# Nanobody variants against a Eubacteriales phage tail assembly protein

The target is a phage tail assembly protein from Eubacteriales.

Target sequence, possibly one domain of the protein: MEEKRTEKQETAVQEEAAPKRKNDWKVIRLSKAVMHMGNPVRELDLTGLDSLTLDDMTELYNLYEELGGTGTIMQESSLLFAKLVTQRLTGLTMETLGQIPAKDAVKLKNRLYRFFYMSV

Starting nanobody, numbered sequentially along the chain: QVQLQESGGGLVQPGGSLRLSCAASGFNFRTYAMSWVRQAPGEGREWVSYISGNGSLTYYADSVKGRFTIARDNVKNTLYLLMDSLKSDDTAVYYCARVSGPLYSPSDLLGNLVWGQGTQVTVSS

Structure prediction before any mutation:
Amino acid sequence: MEEKRTEKQETAVQEEAAPKRKNDWKVIRLSKAVMHMGNPVRELDLTGLDSLTLDDMTELYNLYEELGGTGTIMQESSLLFAKLVTQRLTGLTMETLGQIPAKDAVKLKNRLYRFFYMSV
Amino acid sequence: QVQLQESGGGLVQPGGSLRLSCAASGFNFRTYAMSWVRQAPGEGREWVSYISGNGSLTYYADSVKGRFTIARDNVKNTLYLLMDSLKSDDTAVYYCARVSGPLYSPSDLLGNLVWGQGTQVTVSS
Repeated sequence: MEEKRTEKQETAVQEEAAPKRKNDWKVIRLSKAVMHMGNPVRELDLTGLDSLTLDDMTELYNLYEELGGTGTIMQESSLLFAKLVTQRLTGLTMETLGQIPAKDAVKLKNRLYRFFYMSV
Repeated sequence: QVQLQESGGGLVQPGGSLRLSCAASGFNFRTYAMSWVRQAPGEGREWVSYISGNGSLTYYADSVKGRFTIARDNVKNTLYLLMDSLKSDDTAVYYCARVSGPLYSPSDLLGNLVWGQGTQVTVSS
């Protein structure tokens, strides 16, 4: 929708893509746009969460600790970890992510908590 | 380990087109944002474009907007840069890069990348 939509093969994914509303909880609409390198960003597409592996999580935990995060088992519920995951999946800078309104940042954190700790 | 291998560069006339490819291996390609960066002779590196892991967000430097298109194929683990309407100012070595560390600001865009080996693009008559 925004800059460029993924143009993966249309055949098998059409059935999965048709119920877009079921995937919308991993796409976070921002209450106002933030600027990333001169372009407005109005949503965070976190559908890449489904593709994360143990190795991905290990690297994210290492980055979290390098930036002063605590090594708790609840890293996935922290705002810093949420920024790192979001940057990993979207490529947005930490500066851009730091401009996200606080209410949206809490929503982002809660969606990541839902993904990691809940069955849906 | 992480390997990024660019190809598709060459000599082209002004107004011409090229497609760069980057074969990625050794990491979970589809979860990483990917970037193209270029370096002209005697100049610093310039961020050209980047794309989110699933391809839904793309960004382009003002100097290439409307002429270049970044794309990815997460089945083939390949990043692409489609270059149209090439100009002599586009002459550079083009690098495929993986966004690997925190990027704090636009000025830091080049500091947290894992780089490929580069492919030369030369635009001249």

The structures and binding outcomes described here all come from computational prediction, and none has been measured.

Trial 1. Y32D+G55N+Y104M leaves predicted binding about the same as that of the starting design, which remains the parent. In CDR1, Y32 hydrogen bonds to target E59 and R88 and lies against both. D32 gives up these contacts and puts a negative charge near E59. The pose shifts, and binder N28 and T31 lose some of their hold on target D56. In CDR2, however, the new N55 bonds to the backbone of target D45, and binder Y59 to that of target T90. In CDR3, M104 does what the tyrosine did, resting on target M94 and pairing its backbone with that of target E95. Gains and losses may cancel, so the result does not show that D32 is harmless.

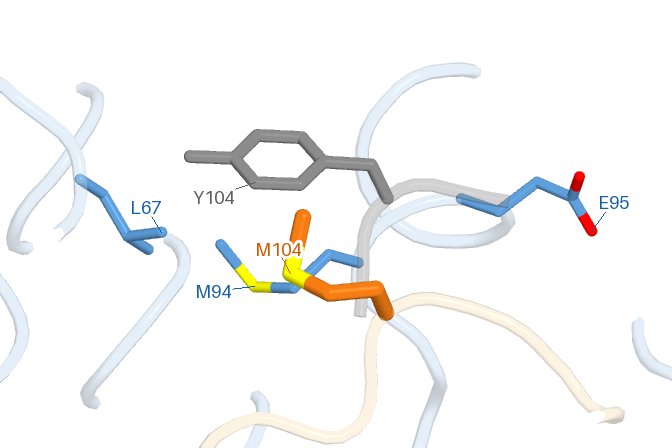
Close-up of Y104M with target L67, M94 and E95, showing the old side chain in gray, the new one in orange and target residues in blue. Only one of the repeated predictions is pictured each time, with dashes for its possible hydrogen bonds; the text counts only contacts that most of the models share.

Trial 2. Y32E+P106Y+L109F is predicted to bind worse than the parent. Binder E32 forms a salt bridge with target R88, but it also sits close to the target's acidic D56 and E59, and neighboring binder T31 loses its side-chain hydrogen bonds to D56 and R88. A patch of mixed charge plausibly suits a neutral tyrosine, which can bond to acid and base alike. In CDR3, Y106 loses the proline's contact with target M37, while position 109 has no steady partner before or after. Either disturbed site could account for the decline.

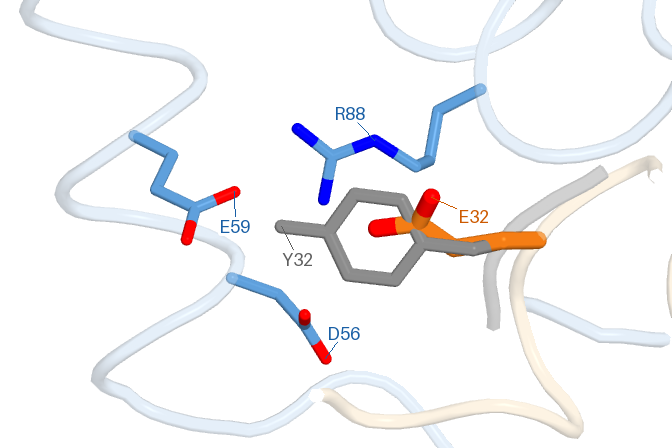
Y32E is shown with target D56, E59 and R88.

Trial 3. With S52T+T58Y+L103E, predicted affinity is lower. Binder T52 lies against target T90 as the serine did, and position 58 makes no lasting contact in either form. In CDR3, L103 uses its backbone to bond to target Q87 and the backbone of M94, while its side chain rests on target T93. E103 keeps the backbone bonds and trades the T93 contact for a hydrogen bond to Q87. Binder Y50 also loses its bond to target G91, and binder L57 leaves target L92. The cost of stripping water from a carboxylate is one possible cause, though no substitution is isolated.

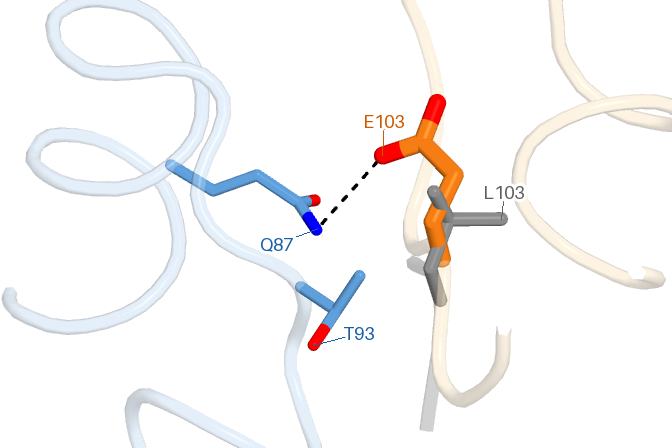
L103E is shown beside target Q87 and T93.

Trial 4. R30Q+G55Q+L103I performs about as well as the parent in silico and is not carried forward. In CDR1, Q30 stays against target S51 and adds a hydrogen bond to it, while binder T31 loses its side-chain bond to target R88. Q55 in CDR2 finds no steady partner. Binder I103 preserves the backbone bonds but no longer rests on target T93. That contact therefore seems dispensable, at least in this combination, where the side chain remains aliphatic and of similar size.

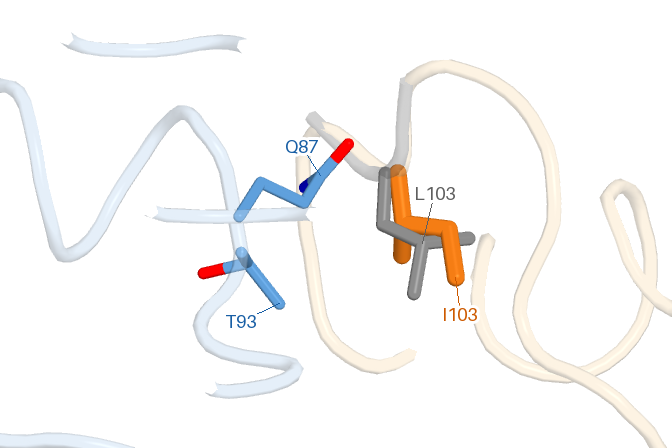
The substitution L103I appears with target Q87 and T93.

Trial 5. N28K+L103Y is predicted to bind far worse. The variant cannot be placed reliably on the target, so only the old contacts offer clues. N28 in CDR1 hydrogen bonds to target D56 and the backbone of S51, a short-range arrangement that a long lysine may be unable to reproduce despite its complementary charge. A tyrosine at binder position 103 may be too bulky to sit by target T93 with its backbone bonds intact. Either substitution, or both, could be responsible.

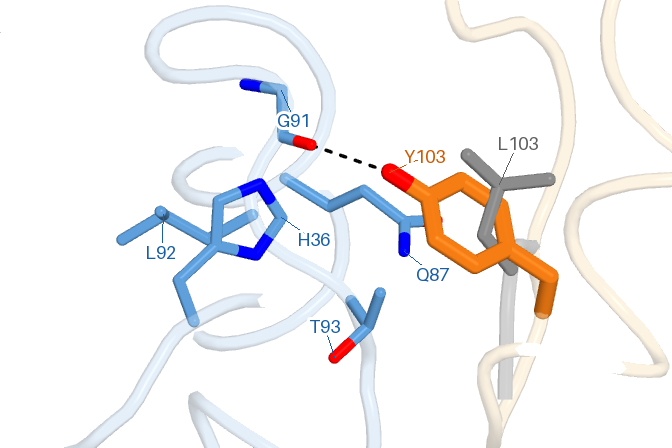
L103Y is drawn with target H36, Q87, G91, L92 and T93.

Trial 6. L103R+S105T underperforms the parent in silico. Again the modelled pose is too uncertain for new contacts to be read. In the parent, binder S105 only grazes target T93 and E95, whereas binder L103 is bonded to target Q87 and M94. This makes the long, charged arginine the likelier cause, although an effect of threonine on the shape of CDR3 cannot be excluded.

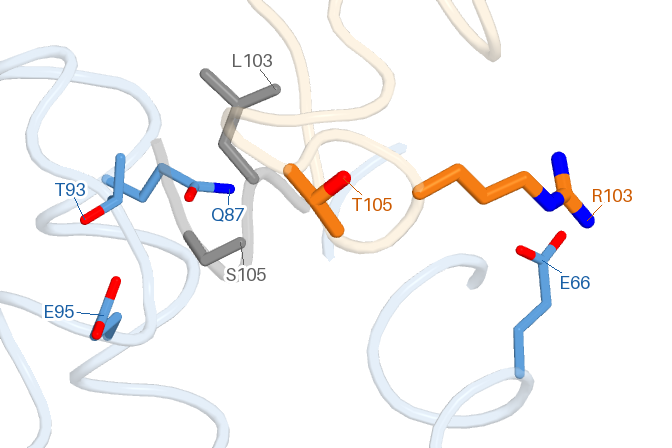
L103R+S105T is laid onto the parent's pose, with target E66, Q87, T93 and E95 drawn.

Trial 7. P102V improves predicted binding, and this variant becomes the parent. The CDR3 proline touches only target L67. Valine keeps that contact and also reaches target L63 and M94, which together with L67 form a hydrophobic patch on the target's helices. Because the substitution is made alone, the gain belongs to it. The branched side chain probably covers this nonpolar surface more fully than the proline ring does, and releasing the ring's constraint on the backbone may help the loop settle.

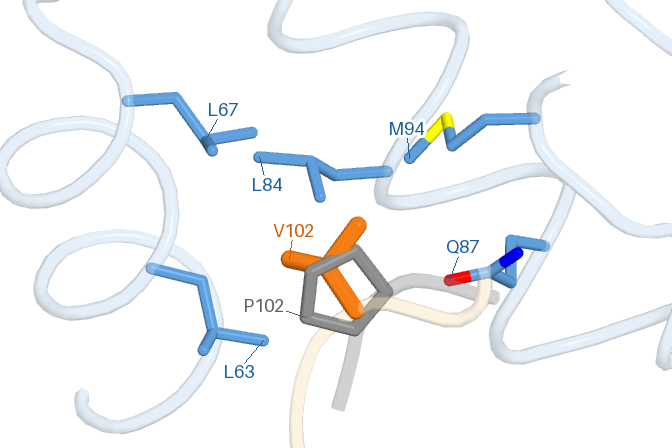
P102V is shown among target L63, L67, L84, Q87 and M94.

Trial 8. Y59W+S100T+L103D has lower predicted affinity than the new parent. In CDR2, Y59 lies against target H36 and M37; tryptophan keeps M37 and bonds to its backbone but leaves H36. Binder T100 loses the serine's faint contact with target E59, and binder D103 retains the backbone bonds without resting on target T93. CDR2 gains contacts elsewhere, while binder T31 loses bonds to target D56 and R88. As in trial 3, an acid at position 103 accompanies a decline, but the other substitutions may contribute.

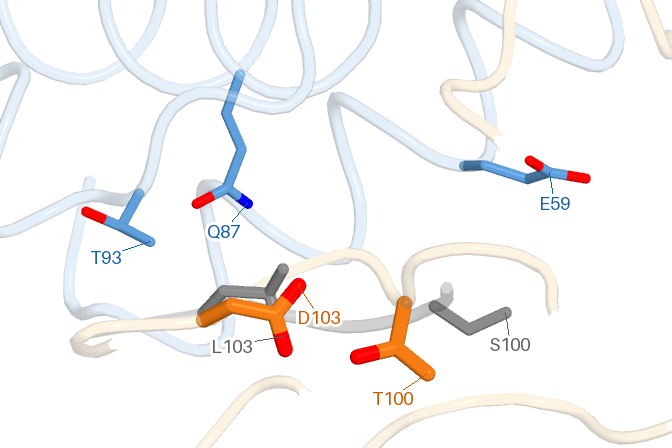
L103D+S100T is shown with target E59, Q87 and T93.

Trial 9. Y59K alone reduces predicted binding. The lysine still lies along target H36 and M37 and even adds a hydrogen bond to the H36 backbone, while binder Y32 loses its packing against target E59. These contacts do not clearly explain the result. A rigid aromatic ring may simply fit this target loop better than a flexible, charged chain, and an added hydrogen bond is no guarantee of improvement.

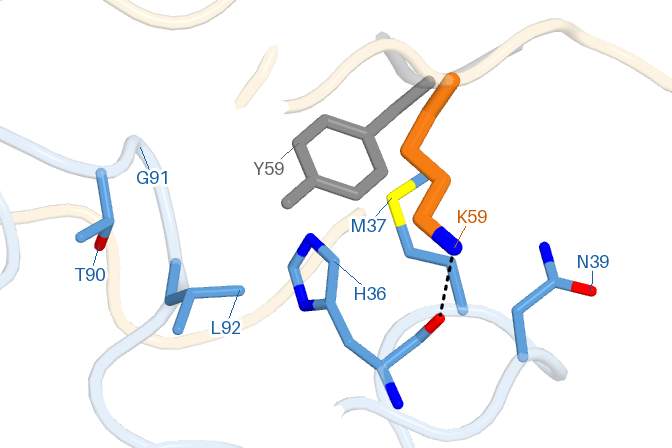
Y59K appears with target H36, M37, N39, T90, G91 and L92.

Trial 10. After S56R, predicted binding is essentially unchanged, and the parent is kept. S56 in CDR2 makes only marginal contact with target D45 in this parent, whereas arginine forms a salt bridge with it. The attraction may be offset by the cost of desolvating the charges and ordering a long side chain, as is common for salt bridges near solvent.

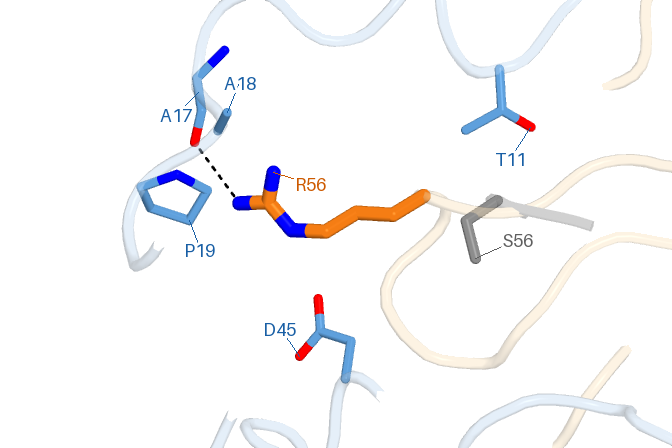
S56R is drawn with target D45, along with T11, A17, A18 and P19.

Trial 11. A33V+L57M outperforms the parent in silico, and both substitutions are carried forward. The substituted residues show little direct change. V33 in CDR1 brushes target Q87 as well as the R88 and G91 that alanine approached, and M57 in CDR2 skims target T90 as leucine did. The clearer difference is at binder Y59, which now bonds to the backbone of target T90 and lies against G91 and L92. The new side chains may help seat the binder on this stretch, but the effect looks indirect and cannot be assigned to either one.

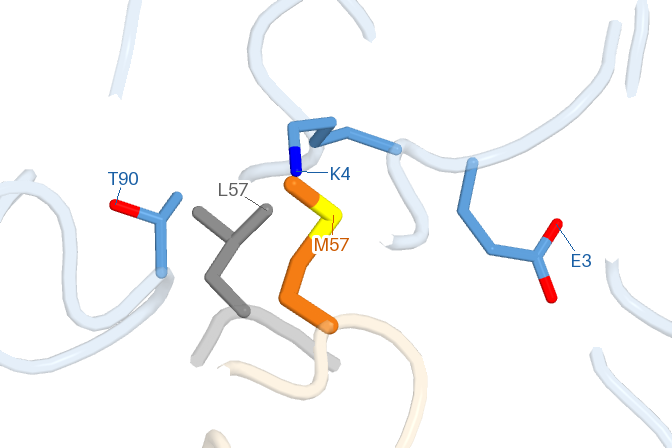
L57M is shown with target T90, E3 and K4.

Trial 12. Y50S+G53A+G111T is predicted to bind better and becomes the parent. In CDR2, S50 gives up the tyrosine's hydrogen bonds to target H36 and the backbone of G91. Binder A53 rests on target L89 and pairs with its backbone, where glycine had only a glancing contact. Position 111 in CDR3 has no steady target contact in either form. The pose shifts, bringing binder V33 onto target T90 and G91 and binder S56 onto target D45, while binder Y59 leaves target M37 and G91. Removing the large tyrosine may allow a closer fit that the alanine methyl then supports, though their roles are not separated here.

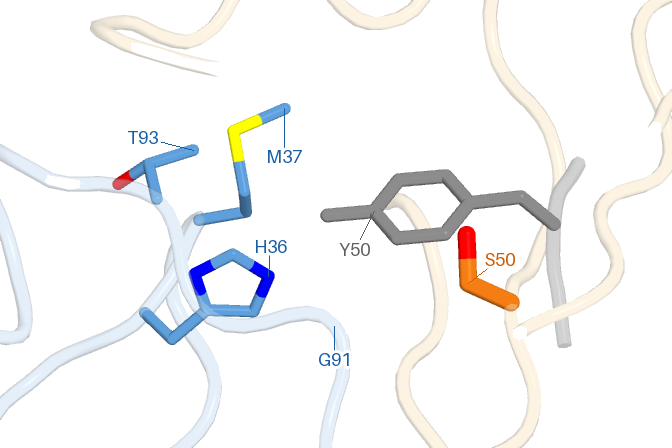
Y50S appears beside target H36, M37, G91 and T93.

Trial 13. N54K+Y104N+S105K gives about the same predicted affinity, so the parent stands. In CDR2, K54 exchanges the asparagine's hydrogen bonds to target D45 and T47 for packing against T47 and G48. Binder N104 loses the tyrosine's contacts with target L67 and M94 but keeps the backbone bond to E95. Binder K105, like the serine, only grazes target T93 and E95. Together with trial 1, this suggests that position 104 does not need an aromatic ring.

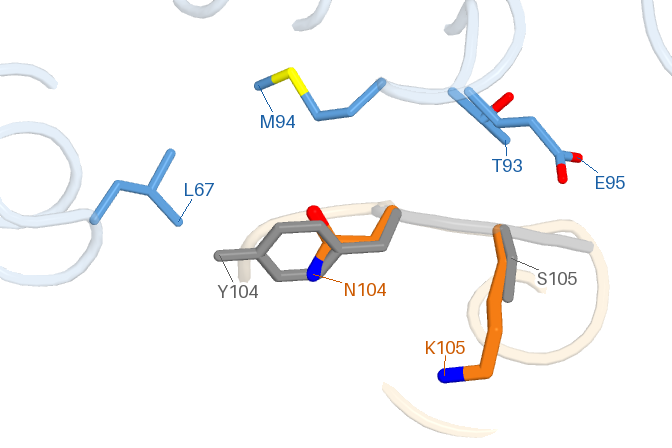
Y104N+S105K is shown with target L67, T93, M94 and E95.

Trial 14. A53G+V102P, which restores two starting residues, lowers predicted affinity. Binder G53 loses the packing and backbone bond to target L89, and binder P102 withdraws from target L63 and M94, keeping only L67. The pose shifts, binder V33 and S52 come off target T90, and binder N54 loses its bond to target D45. The result agrees with trial 7 on the value of valine at 102. It is compatible with a benefit from A53 too, but the proline alone could explain it.

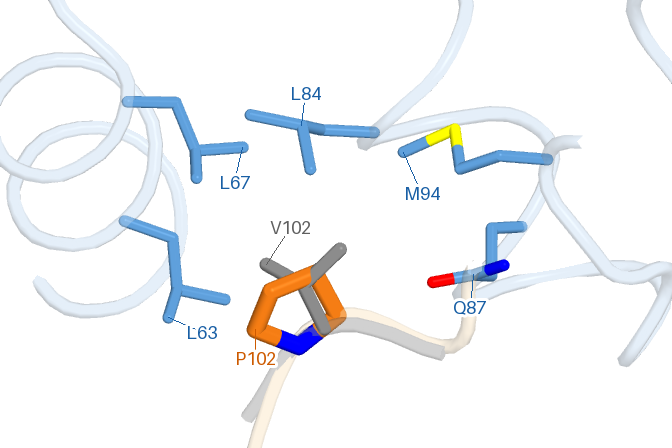
V102P is shown among target L63, L67, L84, Q87 and M94.

Trial 15. Y32R+M57L+L103G greatly reduces predicted binding. Binder R32 forms a salt bridge with target E59 but lies against the like-charged R88, and binder T31 loses its bonds to R88. This mirrors trial 2: either charge at position 32 meets a repelling neighbor. Binder L57 keeps target T90 but loses the contacts that methionine makes in this parent with target L44 and D45. Binder G103 retains its backbone bonds but has no side chain to lay on target Q87 and T93, and adjacent Y104 loses its backbone bond to target M94, perhaps because the loop is more flexible. All three CDRs lose contacts, so the large drop may be cumulative.

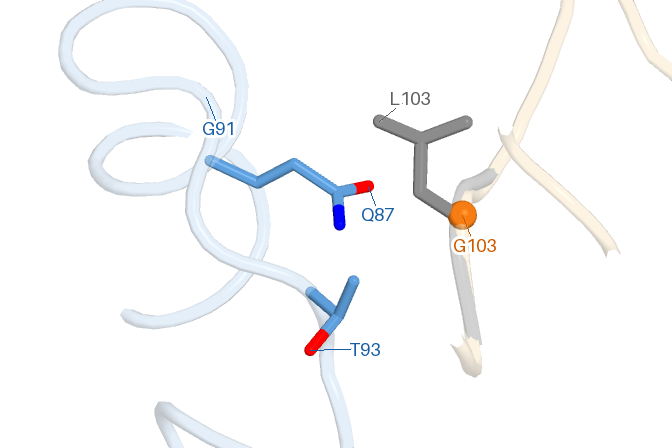
L103G is drawn with target Q87, G91 and T93.

The best design overall is the variant from trial 12, which carries A33V+Y50S+G53A+L57M+P102V+G111T relative to the start. It is predicted to bind far better than the starting nanobody, and its interface is modelled with confidence.

Final sequence: QVQLQESGGGLVQPGGSLRLSCAASGFNFRTYVMSWVRQAPGEGREWVSSISANGSMTYYADSVKGRFTIARDNVKNTLYLLMDSLKSDDTAVYYCARVSGVLYSPSDLLTNLVWGQGTQVTVSS

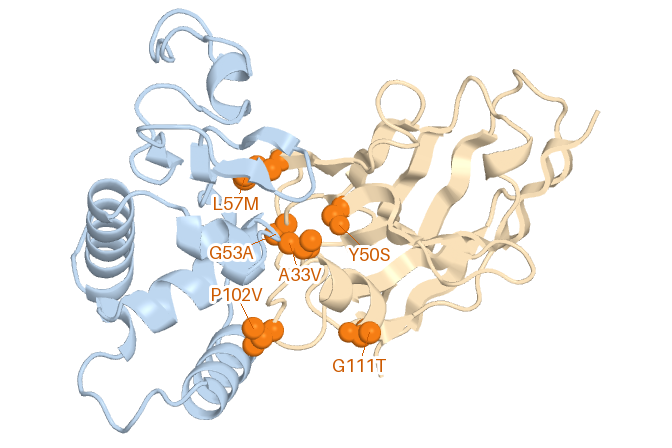
The whole final complex is shown with the target in pale blue, the binder in pale orange and the side chains that differ from the start as orange spheres.

The predictions favor a binder that fits closely along target Q87 to E95, combining backbone hydrogen bonds with modest nonpolar side chains. The clearest preference is for valine over proline at binder position 102, against target L63, L67 and M94. At binder position 103 they favor leucine, with isoleucine apparently tolerated. Binder V33, A53 and M57 cover target L89 to G91 and nearby L44 and D45, and a small serine is accepted at binder position 50, although these residues are supported only in combination. The predictions also favor keeping binder Y59 against target H36, N39, T90 and L92, and the neutral hydrogen-bonding residues N28, T31 and Y32 opposite target D56, E59 and R88.

The changes to avoid are lysine at binder position 59 and, less certainly because other substitutions accompany them, a charged residue, tyrosine or glycine at 103. A charge at 32 is risky, since variants carrying one at best match their parent. Binder positions 30, 54, 55, 56, 104 and 105 appear more permissive, but extra polar contacts there bring no evident gain in predicted affinity.